The target is a histidine triad (HIT) hydrolase-like protein from Mycoplasmatota.

Target sequence: MFTNSLEKINMTTTNCVFCKIINNEIQAHVVAQNDLAIAFLDAFPVSNGHTLVIPKKHHQDFSRTPKEEMHAVTDLAQEVVKLLDRSDLNVHGYNYLSNQASIAGQEVFHFHLHIIPKYATKEGFGFKTNKVNILDLKEVMKLIKP

Starting minibinder sequence: GSDSLGDRQARLVPVYREGLQQQEDFQDRADELRRQNGNNAATRAEIRRLRRQLQREQAALLRENGFGLIQ

A model of the two together, with the target as the first chain:
């Protein structure tokens, strides 16, 4: 039986804004790149220096990105952080995140790692949590590794 | 319903183009202000005001198209 994942797989390079940036159909502010990854400023930054690091090939999310490309993304992310650390932005910290699936807030279905500079506790990225039905750790481990 | 994941992905393209254009327009205005008036305290204050306006415009652009602040 076909799975419902066909809808997400049909997110081709033609409909992907990040693929269009990679192909120079949309101009972005490129911070750095390596063989398999590119880093550019977020078009809608939540803090100064908010940067996206993405594989040059289209992969839907974190769990679908091949190992070699994931390594390239993380290597490039460290290079970007070094550039930001040396800059006149005077960054005080960083949040790193990637959303997987719409329920977690993913809007662009091309894997991307956010580097979000932090300048003060109440600036930039913030967290809210809501604990619901938290199981004990042994019960969770049994569900993960029965 | 009426807004499939494919339709949402396609809508992000013009939203990103407009968002990037808003940033370029702001930068052009900031550069013009510096050229006309110099980089003094009054010019820096006006540029900060325009930057806050850009932030409001970009938040509105995302909201009006049904997108969150982190994509």
């Amino acid at each position: 039986m076909f799975t419902n994942s066909l809808e997400k797989i049909n997110m081709t390079t033609t409909n992907c804004v990040f693929c269009k940036i990679i192909n120079n159909e949309i101009q972005a502010h490129v911070v750095a790149q390596n063989d398999l990854a590119i880093a550019f400023l977020d078009a809608f930054p939540v803090s100064n220096g908010h940067t996206l690091v993405i594989p040059k090939k289209h992969h839907q999310d974190f769990s679908r990105t091949p190992k070699e490309e994931m390594h390239a993304v993380t290597d490039l992310a460290q290079e970007v952080v070094k550039l930001l650390d040396r800059s006149d932005l005077n960054v005080h910290g960083y949040n790193y995140l990637s959303n997987q699936a719409s329920i977690a807030g993913q809007e662009v279905f091309h894997f991307h790692l956010h580097i979000i500079p932090k300048y003060a506790t109440k600036e930039g990225f913030g967290f809210k949590t809501n604990k619901v039905n938290i199981l004990d750790l042994k019960e969770v481990m049994k569900l993960i590794k029965p | 319903g009426s807004d499939s994941l494919g339709d949402r992905q396609a809508r992000l393209v013009p939203v990103y183009r407009e968002g990037l254009q808003q940033q370029e327009d702001f930068q052009d205005r900031a550069d013009e202000l510096r050229r006309q008036n110099g980089n003094n305290a009054a010019t820096r204050a006006e540029i900060r005001r325009l930057r806050r306006q850009l932030q409001r415009e970009q938040a509105a652009l995302l909201r009006e198209n049904g997108f969150g602040l982190i994509q």

All structures and binding effects here are computed predictions, not experimental measurements.

## Tyrosine 16 to tryptophan

Does the binder gain or lose affinity with the swap of tyrosine 16 to tryptophan? Neither; predicted affinity is about the same. From the binder's first helix, Tyr16 rests against the target's Val17, Phe18, Ala43 and Phe44. The larger ring also reaches target Ile21, while binder Leu12 loses touch with target Glu107. The parent, meaning the best design so far, remains the starting sequence.

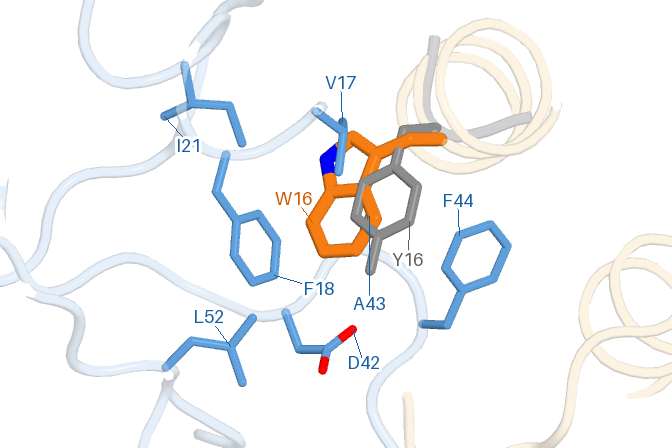
Tyrosine 16 (gray) to tryptophan (orange), with target residues including Val17, Phe18, Ile21 and Phe44 in blue. Throughout, dashed lines are the polar contacts of just the one model drawn; a bond that most other predictions lack is treated as absent in the text.

## Glutamine 23 to asparagine

How does swapping glutamine 23 to asparagine change affinity? The prediction leaves it about unchanged. Although shorter, the new amide preserves this first-helix position's hydrogen bond to the backbone of target Ala43, which may be why it is tolerated. The parent stays.

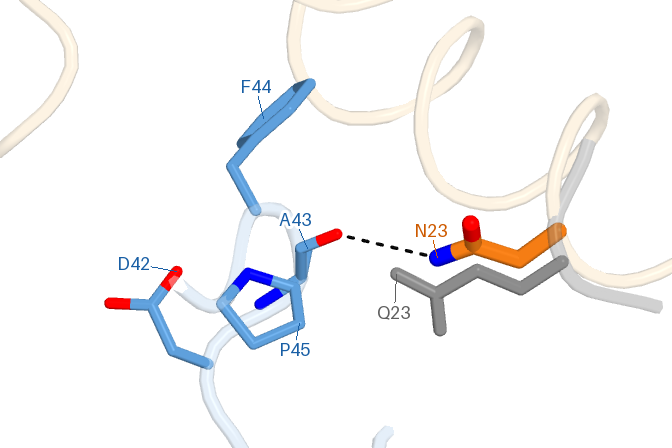
Glutamine 23 to asparagine, beside target Asp42, Ala43, Phe44 and Pro45.

## Isoleucine 70 to arginine

How is binding affected by swapping isoleucine 70 to arginine? Hardly at all, as modelled. In the binder's tail loop, Ile70 lies against target Val46 and His114, whereas arginine only grazes target Ala104 and Glu107. Binder Arg8 also loses its salt bridge to Glu107. The contacts do not explain why these losses cost so little, and the swap is not kept.

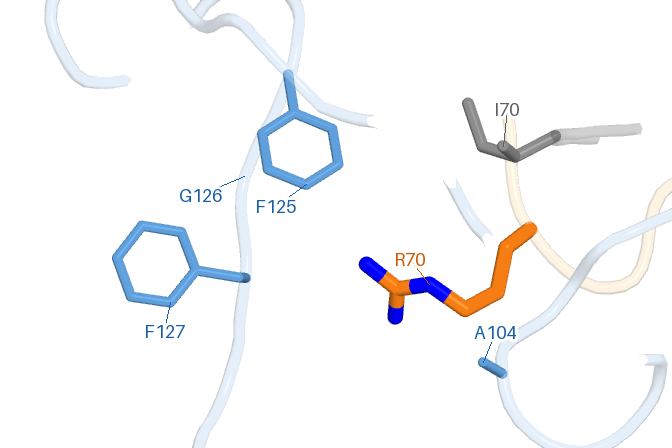
Isoleucine 70 to arginine, with the old binder laid onto the new pose, near target Ala104, Phe125 and Phe127.

## Glutamine 71 to leucine

If you swap glutamine 71 to leucine, what outcome would you anticipate? The prediction is an improvement. Gln71, the binder's last residue, touches target Glu107 and makes backbone-to-backbone hydrogen bonds with it and Val108. Leucine keeps the Val108 bond and the touch on Glu107, bonds through its backbone to target His112, and meets target Phe44. A nonpolar side chain probably suits that aromatic neighbour better than an amide does. This mutant becomes the parent.

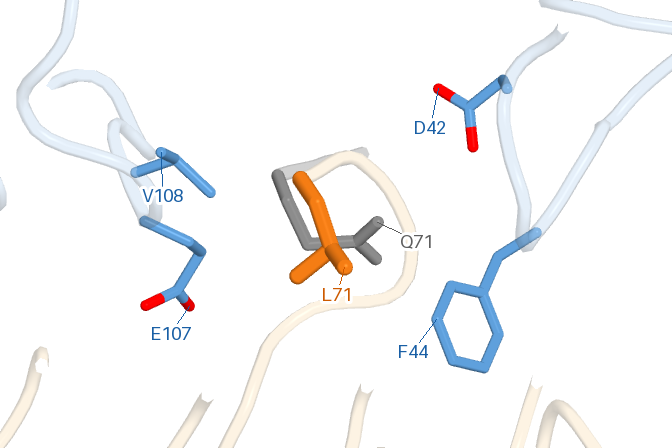
Glutamine 71 to leucine, with target Asp42, Phe44, Glu107 and Val108.

## Valine 13 to alanine

True or false: swapping valine 13 to alanine leaves the binder weaker than the parent? True, it is predicted to bind less well. Val13, on the first helix, leans on target Val17 and Lys20, but alanine reaches only Lys20. The lost hydrophobic contact is a likely cause, though binder Gln23 also gives up its hydrogen bond to target Ala43. Valine stays.

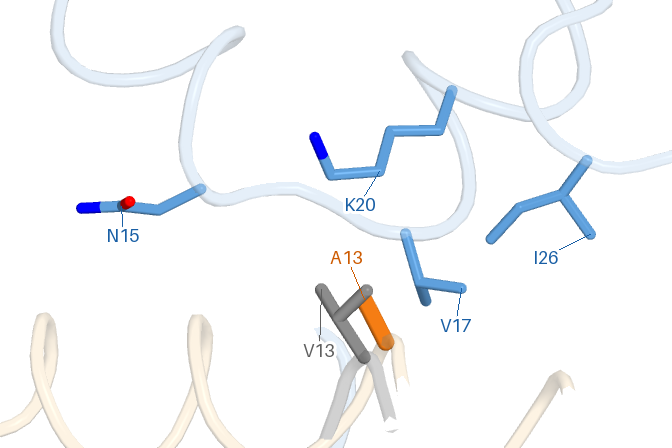
Valine 13 to alanine, near target Asn15, Val17, Lys20 and Ile26.

## Glutamine 58 to isoleucine

Should the swap of glutamine 58 to isoleucine be avoided? Not necessarily; its computed effect is neutral. In the parent, Gln58 on the second helix touches target Phe44 and hydrogen-bonds to the backbone of target Ala43. Isoleucine cannot make that bond but still meets the ring, suggesting that the bond is dispensable. The parent is unchanged.

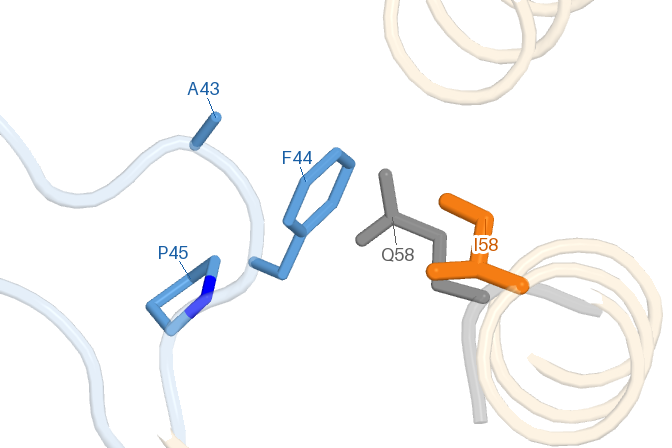
Glutamine 58 to isoleucine, beside target Ala43, Phe44 and Pro45.

## Tyrosine 16 to phenylalanine

Does the tyrosine 16 to phenylalanine mutant gain or lose affinity? Neither, according to the prediction. Without its hydroxyl, the ring loses target Ile21 but still sits among Val17, Phe18, Ala43 and Phe44. The aromatic ring seems to supply most of what this nonpolar patch gets from tyrosine. The swap is not carried forward.

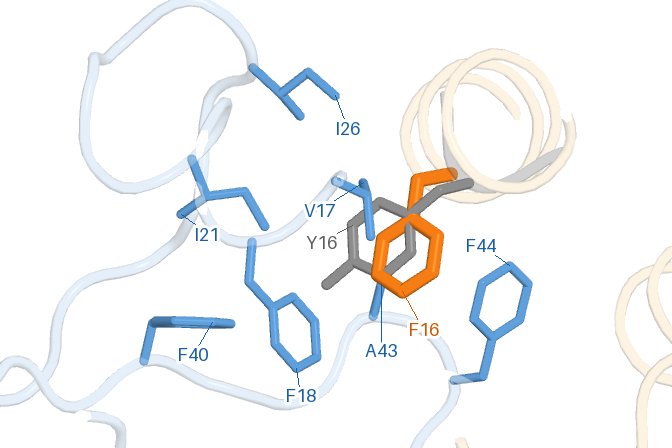
Tyrosine 16 to phenylalanine, among target Val17, Phe18, Ile21, Ala43 and Phe44.

## Arginine 8 to phenylalanine

How does swapping arginine 8 to phenylalanine change affinity? It is expected to lower it. Arg8, early in the first helix, forms a salt bridge with target Glu107. Phenylalanine lies against Glu107 and target Phe109, but a neutral ring is probably a poor replacement for a positive charge beside that carboxylate. The parent keeps its arginine.

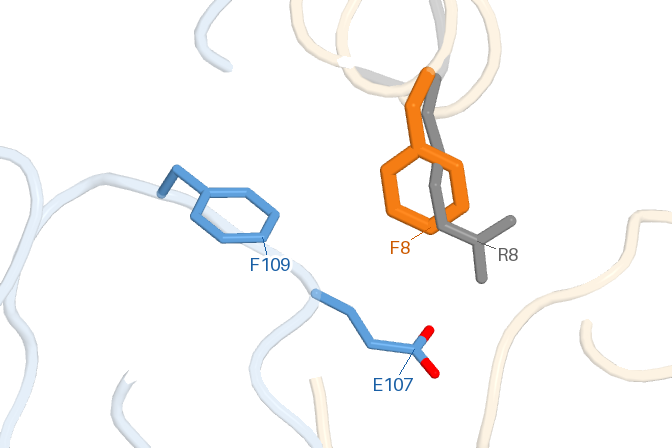
Arginine 8 to phenylalanine, with target Glu107 and Phe109.

## Arginine 17 to lysine

How is binding affected by swapping arginine 17 to lysine? In the prediction it isn't, really. From the first helix, Arg17 touches target Ile26 and donates a hydrogen bond to the backbone of target Glu25. Lysine retains the charge and the Ile26 contact without the bond, so that bond appears to add little. The parent stands.

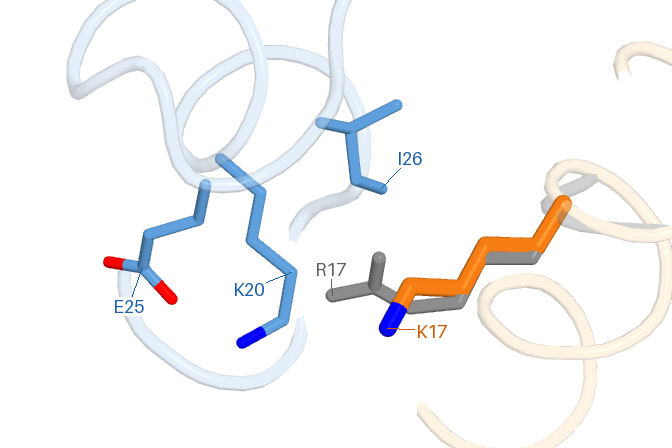
Arginine 17 to lysine, near target Lys20, Glu25 and Ile26.

## Phenylalanine 67 to lysine

What would you anticipate from swapping phenylalanine 67 to lysine? A decline in predicted binding. Phe67, in the tail loop, rests on target Glu107, and lysine adds a salt bridge to that contact. However, binder Arg8 loses its own bridge to Glu107, and binder Leu71 loses its backbone bond to target Val108. The new charge may simply compete for a partner already taken. The swap is dropped.

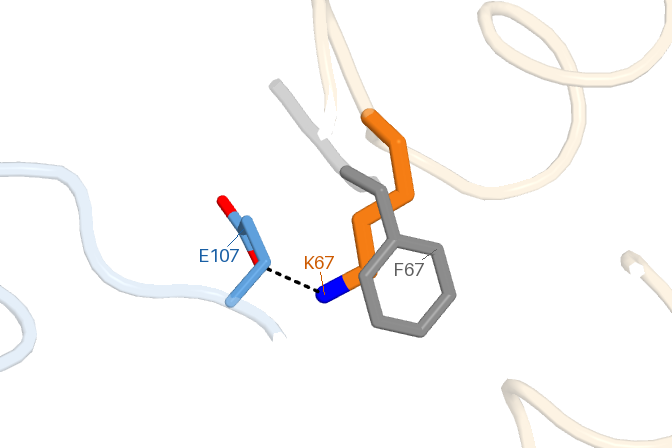
Phenylalanine 67 to lysine, beside target Glu107.

## Leucine 71 to glutamate

True or false: the leucine 71 to glutamate mutant no longer binds as well as the parent? True, its computed binding is weaker. Glutamate at the binder's end forms hydrogen bonds with target Asn99, Val108 and His112, but gives up leucine's contact with target Phe44. Those bonds may not repay the lost packing and the cost of drawing a charge out of water. Leucine stays.

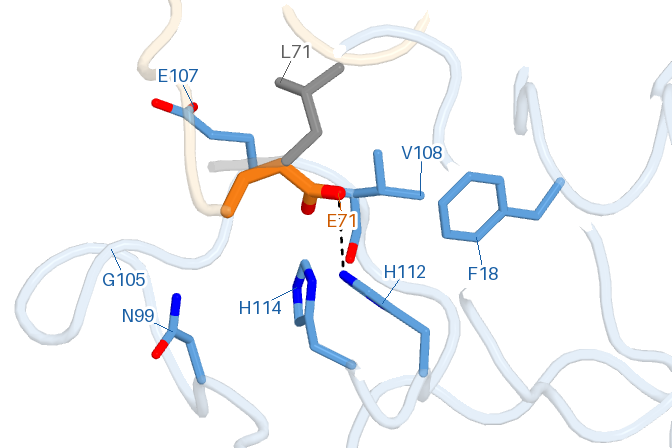
Leucine 71 to glutamate, among target Asn99, Glu107, Val108, His112 and His114.

## Leucine 62 to alanine

Should the swap of leucine 62 to alanine be avoided? Yes, predicted binding drops. Leu62 reaches from the second helix to target Phe44, while alanine makes no lasting contact with the target. Hydrogen bonds from binder Gln23 to target Ala43 and from binder Leu71 to target Val108 also disappear, so leucine may help seat the surrounding interface. The parent is retained.

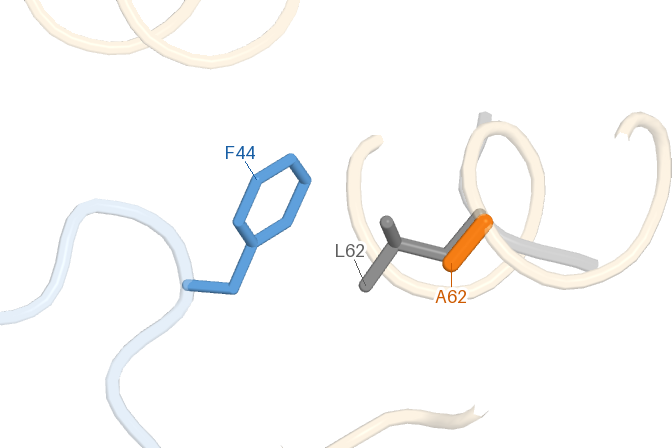
Leucine 62 to alanine, beside target Phe44.

## Tyrosine 16 to tryptophan, alongside Leu71

With Leu71 now in the parent, does swapping tyrosine 16 to tryptophan gain or lose affinity? It gains predicted affinity. Tryptophan keeps tyrosine's contacts with target Val17, Phe18, Ile21, Ala43 and Phe44 and extends to Phe40 and Asp42. Filling this largely hydrophobic patch more fully probably outweighs the loss of binder Gln23's hydrogen bond to Ala43.

The same swap is neutral alongside Gln71, where the ring does not reach target Phe40 or Asp42, so its value appears to depend on the binder's last residue. This mutant, carrying Trp16 and Leu71, becomes the parent.

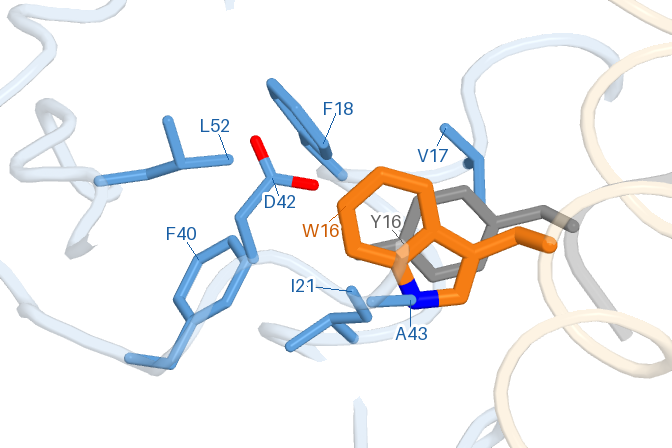
Tyrosine 16 to tryptophan, among target Val17, Phe18, Ile21, Phe40 and Asp42.

## Leucine 62 to isoleucine

How does swapping leucine 62 to isoleucine change affinity? It lowers it, as modelled. Both side chains touch target Phe44, and binder Gln23 even regains its bond to target Ala43, so the contacts do not explain the decline. Isoleucine branches closer to the backbone and may fit less comfortably here. The parent keeps Leu62.

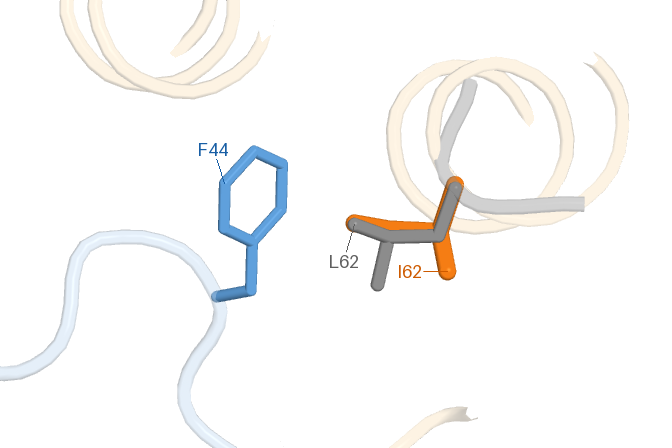
Leucine 62 to isoleucine, with target Phe44.

## Glutamine 9 to asparagine

How is binding affected by swapping glutamine 9 to asparagine? Negatively, the prediction says. On the first helix, Gln9 lies against target Asn15 and Phe109 and hydrogen-bonds to the backbones of target Glu107 and Phe109. Asparagine holds only the bond to Phe109. It offers the same amide on a chain one carbon shorter, so reach is the likely problem. Glutamine stays.

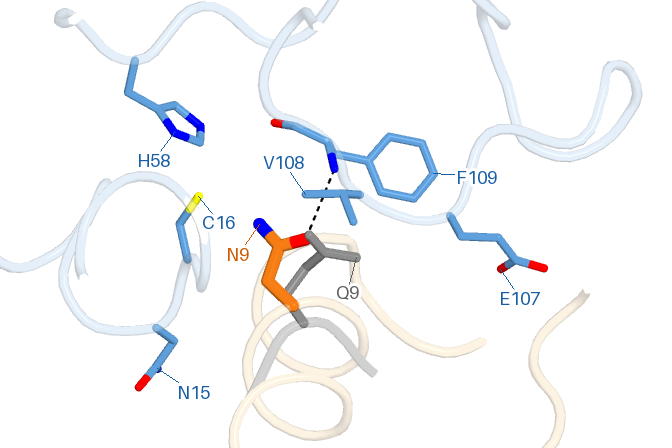
Glutamine 9 to asparagine, near target Asn15, Glu107, Val108 and Phe109.

## Leucine 12 to arginine

If you try swapping leucine 12 to arginine, what would you anticipate? A large decline in predicted binding. Leu12, on the first helix, sits against target Val108. Arginine keeps that contact, touches target Val17 and forms a salt bridge with target Glu107.

Around it, however, binder Trp16 parts from target Phe44, binder Gln9 stops resting on target Phe109, and binder Gln58 loses its bond to target Ala43. A long, charged side chain between nonpolar valines probably unsettles its neighbours. The swap is discarded.

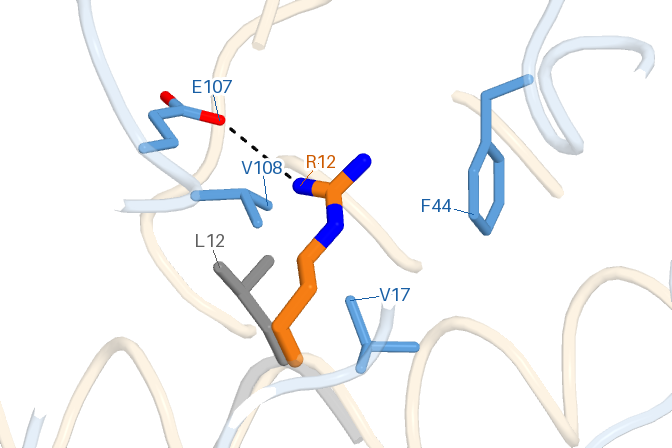
Leucine 12 to arginine, among target Val17, Phe44, Glu107 and Val108.

## Glycine 6 to asparagine

True or false: swapping glycine 6 to asparagine leaves the binder weaker than the parent? False; it is predicted to bind about as well. Gly6, near the start of the first helix, only brushes target Asn15. Asparagine hydrogen-bonds to the backbone of target Asn10, and binder Leu5 and Gln9 pick up target Ile9 and Met11, while binder Ala10 loses Asn15. These contacts near the target's N terminus seem to bring little net benefit, and the parent stays.

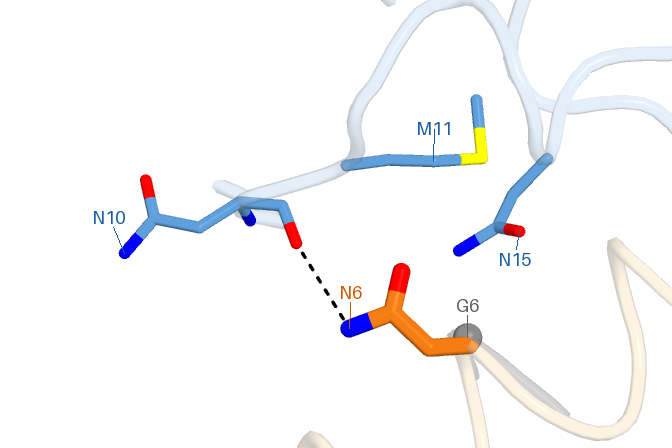
Glycine 6 to asparagine, near target Asn10, Met11 and Asn15.

## What this target wants

The best design carries two swaps, glutamine 71 to leucine and tyrosine 16 to tryptophan. It is predicted to bind far better than the starting design, with a confidently modelled interface.

Final sequence: GSDSLGDRQARLVPVWREGLQQQEDFQDRADELRRQNGNNAATRAEIRRLRRQLQREQAALLRENGFGLIL

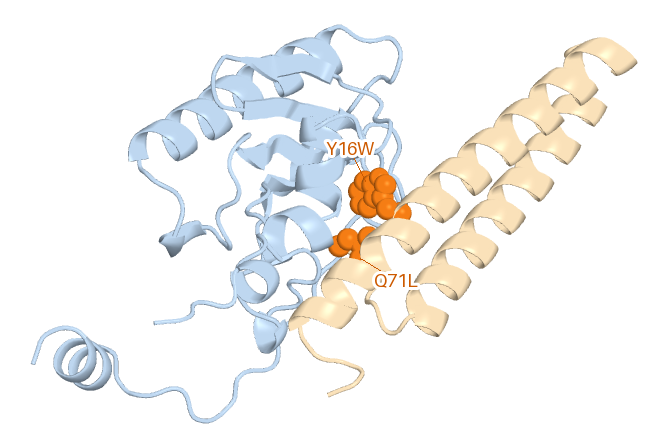
The final complex, with the target pale blue, the binder pale orange, and the changed side chains Trp16 and Leu71 as orange spheres.

The predictions favor a large aromatic side chain at binder position 16, facing target Val17, Phe18, Ile21 and Phe44, with tryptophan doing best once Leu71 is present. Around it they favor well-fitted nonpolar residues: leucines at 62 and 71 against target Phe44, Val13 against target Val17, and Leu12 against target Val108.

Among the binder's polar residues, they favor Arg8 as the partner of target Glu107, and Gln9 for its reach to the target backbone at Glu107 and Phe109. Binder positions 6, 17, 23, 58 and 70 each tolerate the one alternative tried.

The predictions discourage shortening binder residues 9, 13 or 62, changing the branching at 62, trading Arg8 for phenylalanine, and introducing arginine at 12, lysine at 67 or glutamate at 71. Each of those charged residues gains a salt bridge or hydrogen bonds while existing contacts are lost, so judge a new interaction together with whatever it displaces.